Interviewer: The target is a histidine kinase dimerization/phospho-acceptor domain-containing protein from Gammaproteobacteria.

Target sequence: TRHLQDQLARHERLSSLGRMVASLAHQIRTPLSAALIYASHLTDEQLPAATHQRFAGRLKERLHELEHQVRDMLVFARGELPLTDRVTPGM

Starting minibinder: MSEEKKESKEEKEALRELGKLIIEIIGYQVPELAKEQGIPASIAAVILEAVFKIIIKAYDPDGDDEELKEIFKKQIKKFIKILKELAKE

This is the structural model for those sequences.
């Protein structure tokens, strides 16, 4: 029936979303681990100023990697989900 | 000039559910990784908050979807509270 078909479609959508999130979790593990390590190092009061700046920069780079991974997954998710007609005014 | 996009109601709800799932798995993953590396929960909480802000920014780069921000922040509060309670143990 229509109700059963709606329930099956919802289940399939949730399963696809879960696989996307599992893939993201795998992809971001390395930059997350590095970010935690750099953040831990930044609490060391004995760091020379140049080293402190370098580690802060590396932390920023790892967070940008995370941002890119999330954005890439969103692009992928939109390709896997139903699309509406676009309103594309060039202004 | 940026291109404007419209998403269907179903697409918006699916993306919202995806965001909740992202928040959930990262909310567990950051404390797990911190524990594996011997990193204090207080530092893990700072990183988790930063990552959650990144997720919100990726979903709403213009900052104008207040409904989506409210939904995500409600879930985010749950994980920040959990992590802060773990830091007290």
């Amino acid at each position: 029936t229509r109700h059963l078909q709606d329930q099956l479609a919802r289940h399939e959508r949730l399963s696809s979303l879960g696989r996307m999130v599992a893939s993201l979790a795998h992809q971001i593990r390395t930059p997350l681990s590095a970010a935690l390590i750099y953040a831990s190092h930044l609490t060391d009061e004995q760091l020379p100023a140049a080293t402190h700046q370098r580690f802060a920069g590396r932390l920023k780079e790892r967070l940008h990697e995370l941002e890119h991974q999330v954005r890439d997954m969103l692009v992928f998710a939109r390709g896997e989900l139903p699309l509406t007609d676009r309103v594309t005014p060039g202004m | 000039m940026s291109e404007e996009k419209k998403e269907s109601k179903e697409e918006k709800e699916a993306l919202r559910e995806l965001g909740k799932l992202i928040i959930e798995i990262i909310g567990y993953q950051v404390p797990e990784l911190a524990k594996e590396q011997g990193i204090p929960a207080s530092i893990a909480a700072v990183i988790l908050e930063a990552v959650f802000k990144i997720i919100i920014k990726a979903y709403d780069p213009d900052g104008d979807d207040e409904e989506l921000k409210e939904i995500f922040k409600k879930q985010i509060k749950k994980f920040i509270k959990i992590l802060k309670e773990l830091a007290k143990e």

Designer: Every structure and binding effect here is a computer prediction, and none is measured.

Interviewer: The first candidate is L21→Q, in the binder's first helix, where leucine rests against target V21. True or false: it is predicted to bind less well than the starting design, our baseline.

Designer: False; predicted binding is about the same, so the baseline stays. Glutamine only grazes target L14, L17, G18 and V21. A salt bridge appears between binder E10 and target R13, perhaps offsetting the looser fit.

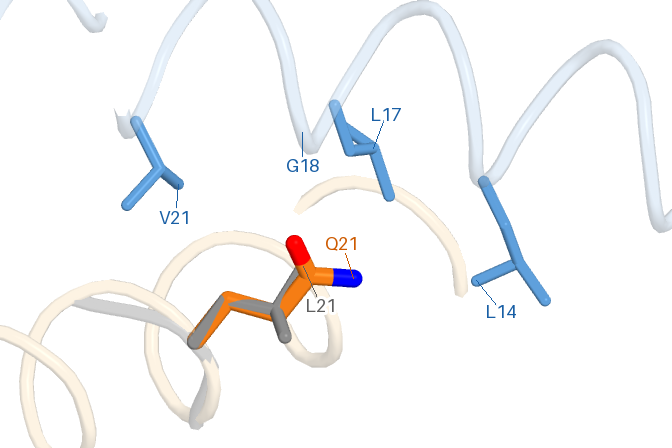
Binder L21→Q near target L14, L17, G18 and V21, with the old side chain gray, the new one orange and target residues blue. Dashes in these pictures mark polar contacts in a single prediction; some don't hold up in repeat predictions, and the text doesn't count them.

Interviewer: Take that leucine beside target V21 again, with L21→M. Is this worth synthesizing for tighter binding?

Designer: Likely yes; it is predicted to bind better and becomes the baseline. Methionine keeps target V21 and reaches L17 too, while binder E11 settles against target L81. A flexible, nonpolar chain probably suits this greasy patch better than branched leucine or polar glutamine.

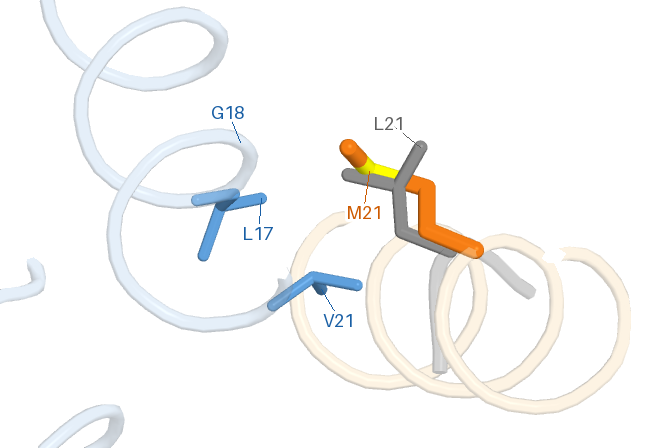
Binder L21→M with target L17, G18 and V21.

Interviewer: Binder V30, also in the first helix, touches target L32. Does V30→I outperform the baseline?

Designer: No, its predicted binding is far worse. Isoleucine still meets target L32, but binder Q29 loses that residue, binder A34 loses target L36, and binder E11 loses target L81. I infer that even one extra carbon crowds this spot and shifts the helix.

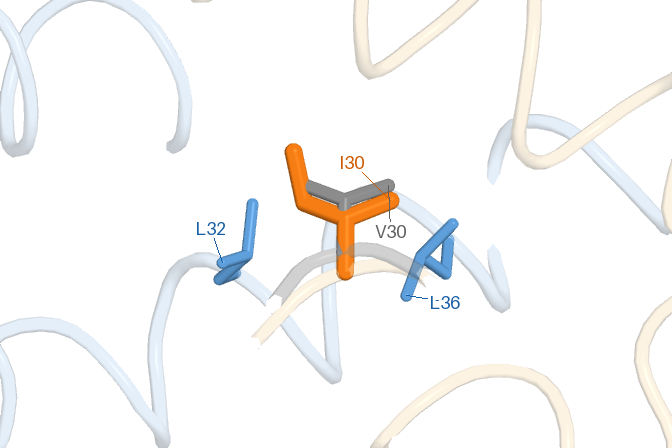
Binder V30→I with target L32 and L36.

Interviewer: E3→S changes a loop residue near the binder's N-terminus with no lasting target contact. True or false: predicted binding falls below the baseline.

Designer: False; it holds about level. Serine makes no lasting contact either, so the charge here seems to matter little. We keep E3.

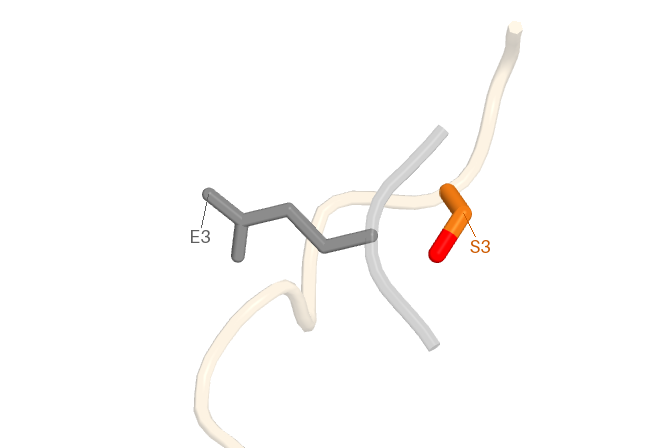
Binder E3→S, with the old binder overlaid on the new pose and no target residue near enough to draw.

Interviewer: Now E7→W, M21→Y and A50→V together. Binder E7, in the opening loop, touches target L83; M21 contacts target L17 and V21; and A50, in the second helix, skims target L63. Is this worth making?

Designer: No, it is expected to bind far worse. Tryptophan lies against target R78 and L81, valine meets L63, and tyrosine keeps only V21. Binder E32 and L33 gain contacts with target R29 and S33, but binder L15, Q29 and A34 lose target R78, L32 and L36, respectively. The added bulk may displace the first helix, though no single change can be blamed.

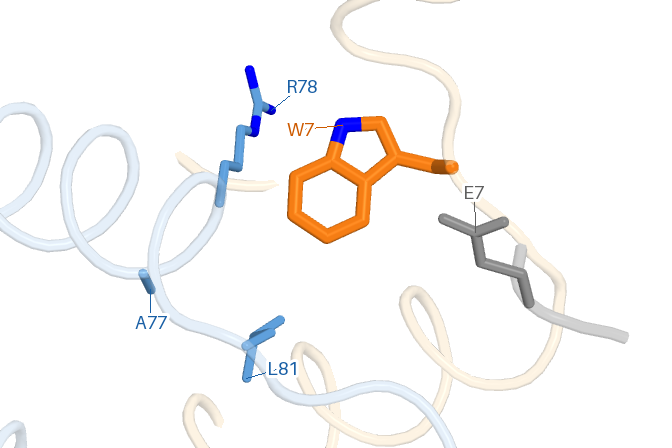
Binder E7→W with target A77, R78 and L81, the old binder overlaid on the new pose.

Interviewer: What about E7→L, E11→Q and A14→I? Binder E7 touches target L83, while in the first helix E11 touches target L81 and A14 brushes target R13, L17 and L81. Does this beat the baseline?

Designer: No, it underperforms in the prediction. Leucine has no stable partner, glutamine keeps target L81, and isoleucine presses more fully against target R13, L17 and L81. That closer packing doesn't bring a better result, and the three effects can't be separated.

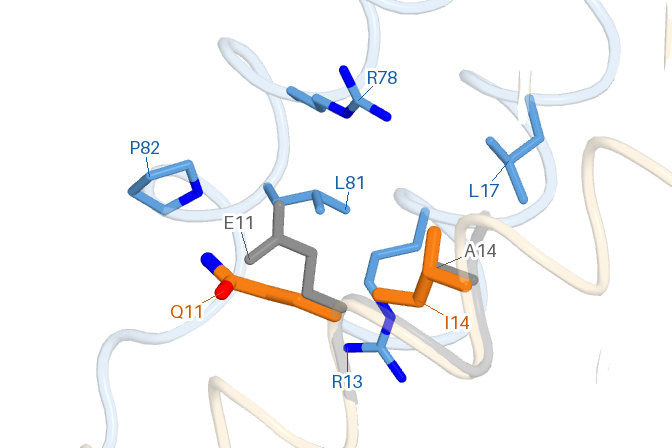
Binder A14→I and E11→Q with target R13, L17, R78, L81 and P82.

Interviewer: Binder Q29, in the first helix, hydrogen-bonds to the backbone of target A25 and lies against A25 and L32. True or false: Q29→S is predicted to weaken binding.

Designer: True, and by a lot. Serine only grazes target L32, the hydrogen bond is gone, and binder E11 loses target L81. Serine is polar too, but probably too short to reach the backbone or fill the space.

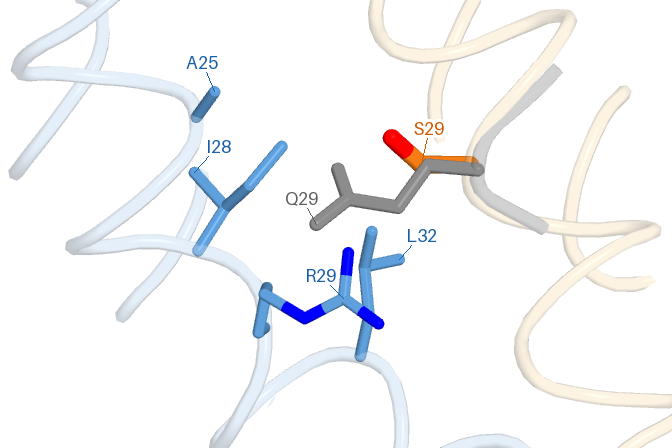
Binder Q29→S with target A25, I28, R29 and L32.

Interviewer: K6, in the binder's opening loop, has no consistent target contact in the baseline. Is K6→R worth synthesizing?

Designer: Probably not; computed binding looks unchanged. Arginine keeps the positive charge and also finds no firm partner. Binder L18 picks up target M20, without an evident benefit.

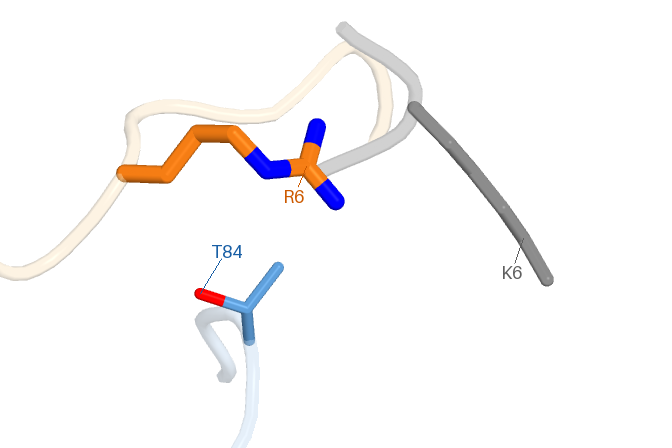
Binder K6→R near target T84, with the old binder overlaid on the new pose.

Interviewer: Next come A14→E, I47→S and Y59→M. Binder A14 lightly touches target R13, L17 and L81. In the second helix, I47 sits against target A35, L36 and A39, and Y59 against target L74. Does this outperform the baseline?

Designer: No, it is predicted to do far worse. The binder has no reliable placement, so I can't describe new contacts. Trading isoleucine for small, polar serine on a nonpolar patch is a plausible cause, but either other change could contribute.

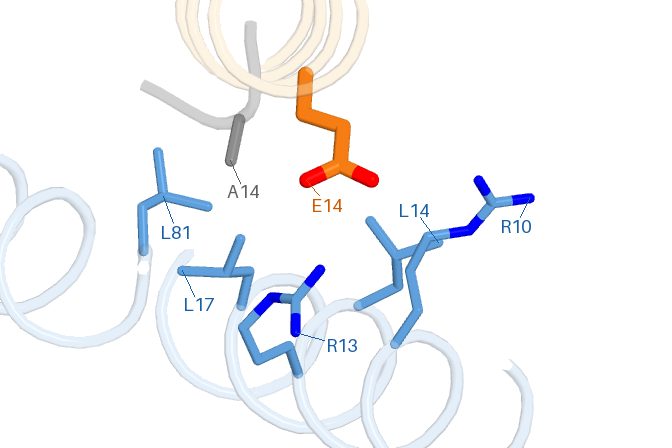
Binder A14→E with target R10, R13, L14, L17 and L81.

Interviewer: Consider E7→N alone, at the binder loop position touching target L83. True or false: it is expected to bind less well than the baseline.

Designer: False; it is expected to bind about as well. Asparagine just brushes target P82, and binder E11 loses target L81. These contacts at the edge seem dispensable in this baseline, which stays as it is.

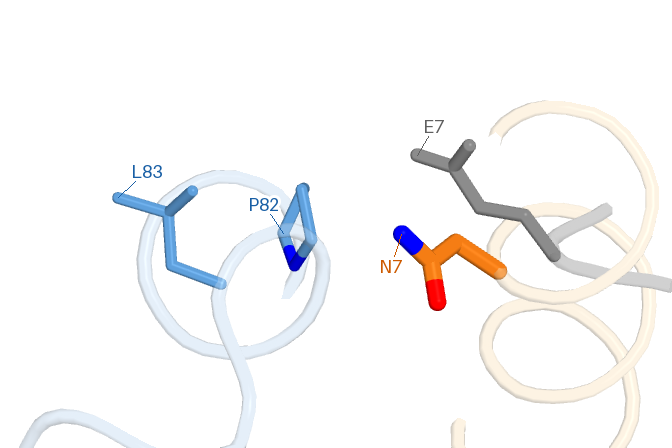
Binder E7→N with target P82 and L83.

Interviewer: I47→W replaces the binder isoleucine lying against target A35, L36 and A39. Is it worth making for tighter binding?

Designer: No, predicted binding is far worse, and the binder's position becomes uncertain. Tryptophan is hydrophobic, but its rigid double ring is probably too large for the space between these helices.

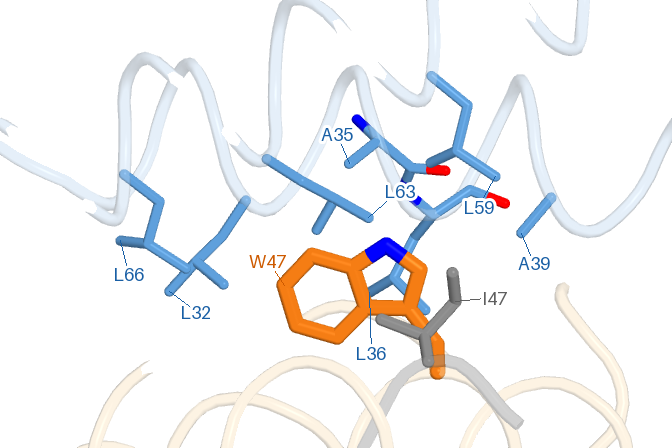
Binder I47→W with target L32, A35, L36, A39, L59, L63 and L66.

Interviewer: Now M21→L, E67→D and E85→K. Binder M21 touches target L17 and V21, while E67 and E85, in the binder's third helix, make no lasting target contact. Does this beat the baseline?

Designer: No, it is modelled to bind worse. Leucine keeps target V21 but gives up L17, and the other two still have no target partner. Losing methionine is the likely cause, since it reverses the earlier gain, although indirect effects of the others remain possible.

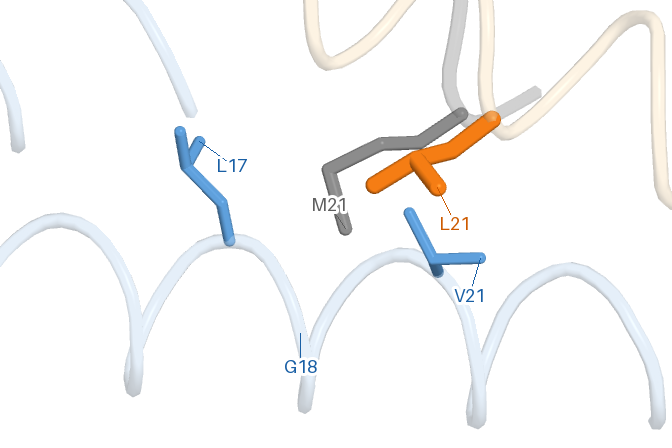
Binder M21→L with target L17, G18 and V21.

Interviewer: Take I22→L, I47→M and K57→W. Binder I22, in the first helix, contacts target L24 and M73; I47 contacts target A35, L36 and A39; and K57, in the second helix, skims target R71. True or false: predicted binding drops.

Designer: True, it drops sharply, and no trustworthy arrangement of the complex emerges. The isoleucine replacements stay nonpolar, so shape may matter, but the new tryptophan could also be responsible.

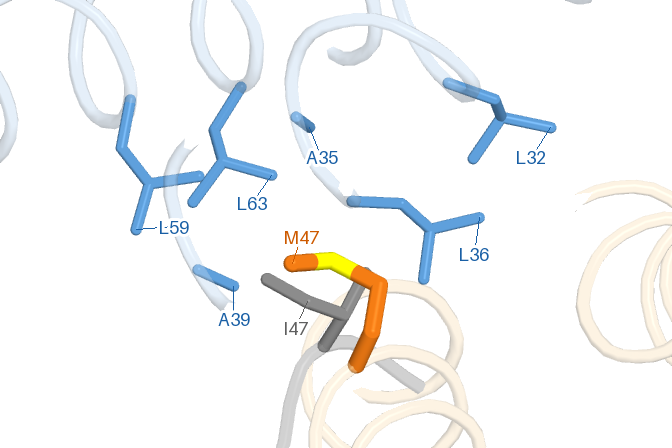
Binder I47→M with target L32, A35, L36, A39, L59 and L63.

Interviewer: Binder I39, in the loop between the first two helices, touches target L36, I37 and S40. Is I39→W worth synthesizing?

Designer: No, it is expected to bind much worse. Tryptophan touches the same residues, but binder I43 loses target T43 and binder E11 loses target L81. The large ring may prop the binder away from the surface.

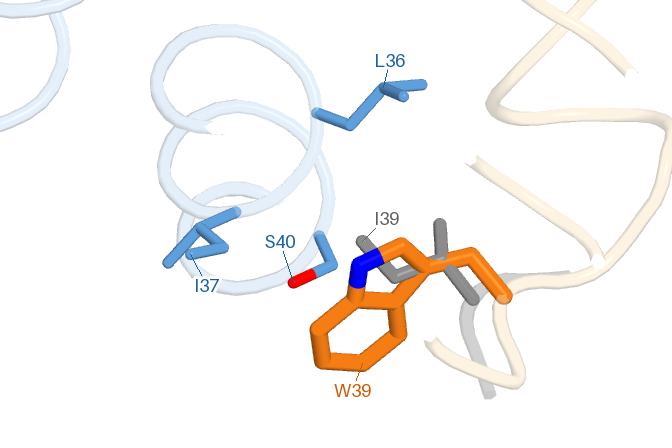
Binder I39→W with target L36, I37 and S40.

Interviewer: Now E11→Q, I25→K and L33→Q, all in the binder's first helix. E11 touches target L81, I25 touches target V21 and A25, and L33 touches target R29 and L32. Does this outperform the baseline?

Designer: Yes, it is predicted to bind better, and all three carry into the new baseline. Binder Q11 hydrogen-bonds to the backbone of target R78 and touches L83. Binder K25 keeps the old contacts, presumably through its long carbon chain. Binder Q33 keeps its contacts too and adds a hydrogen bond to the backbone of target R29.

Elsewhere, binder E7 forms a salt bridge with target R78, and binder E17 and L18 meet target L17 and M20, respectively. Adding polar bonds while preserving packing may explain the gain. No one change earns the credit, and E11→Q also appeared in a candidate that fared worse.

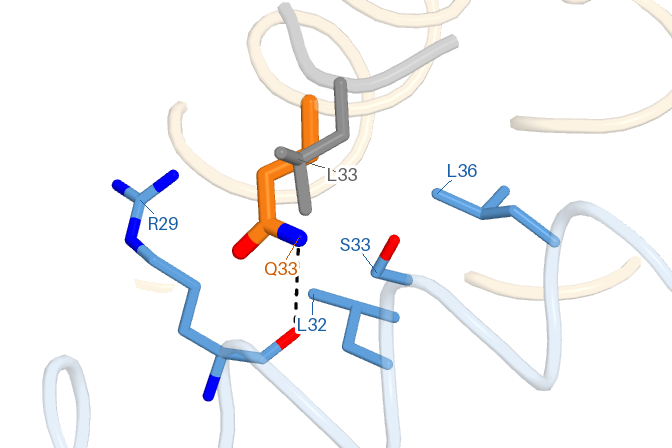
Binder L33→Q with target R29, L32, S33 and L36.

Interviewer: In this baseline, binder K6 grazes target L83. True or false: K6→S is predicted to bind less well.

Designer: False; the prediction is about the same, so K6 stays. Serine has no lasting contact, which suggests that light touch contributes little.

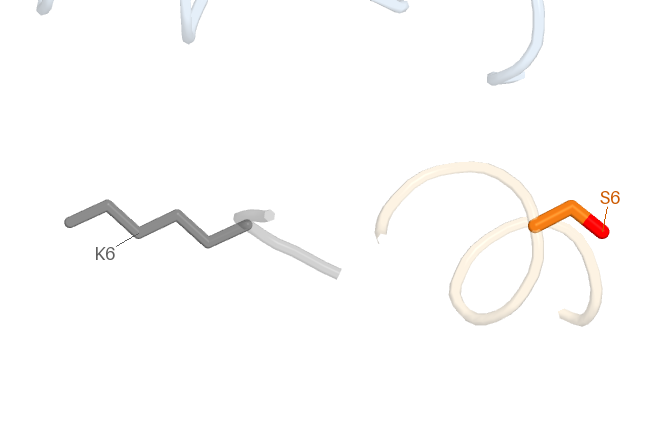
Binder K6→S, with the old binder overlaid on the new pose and no target residue near enough to draw.

Interviewer: Which design comes out best overall?

Designer: The one carrying E11→Q, L21→M, I25→K and L33→Q. It is predicted to bind far better than the start, with a confidently modelled interface.

Final sequence: MSEEKKESKEQKEALRELGKMIIEKIGYQVPEQAKEQGIPASIAAVILEAVFKIIIKAYDPDGDDEELKEIFKKQIKKFIKILKELAKE

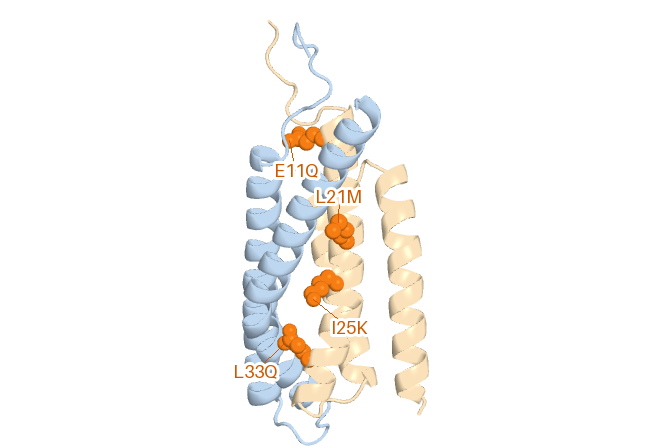
The whole final complex, with the target pale blue, the binder pale orange and side chains that differ from the start as orange spheres.

Interviewer: So what does this target want from a binder?

Designer: The predictions favor a closely fitted nonpolar face. On the binder, that means flexible methionine at 21 against target L17 and V21, compact valine at 30 against target L32, and isoleucines at 39 and 47 along the target's stretch from A35 to S40. Binder L18, I22, I26, I43, I54 and Y59 extend that face, though none is tested alone.

They also favor polar side chains long enough to reach the target's backbone. Binder Q29, bonding to target A25, has the clearest support. Binder Q11 and Q33, bonding to target R78 and R29, are supported only as a group with K25.

Avoid extra bulk at binder positions 30, 39 and 47, and avoid shortening Q29. The single changes at binder positions 3, 6 and 7 make little predicted difference, so the opening loop looks a less promising place to seek affinity.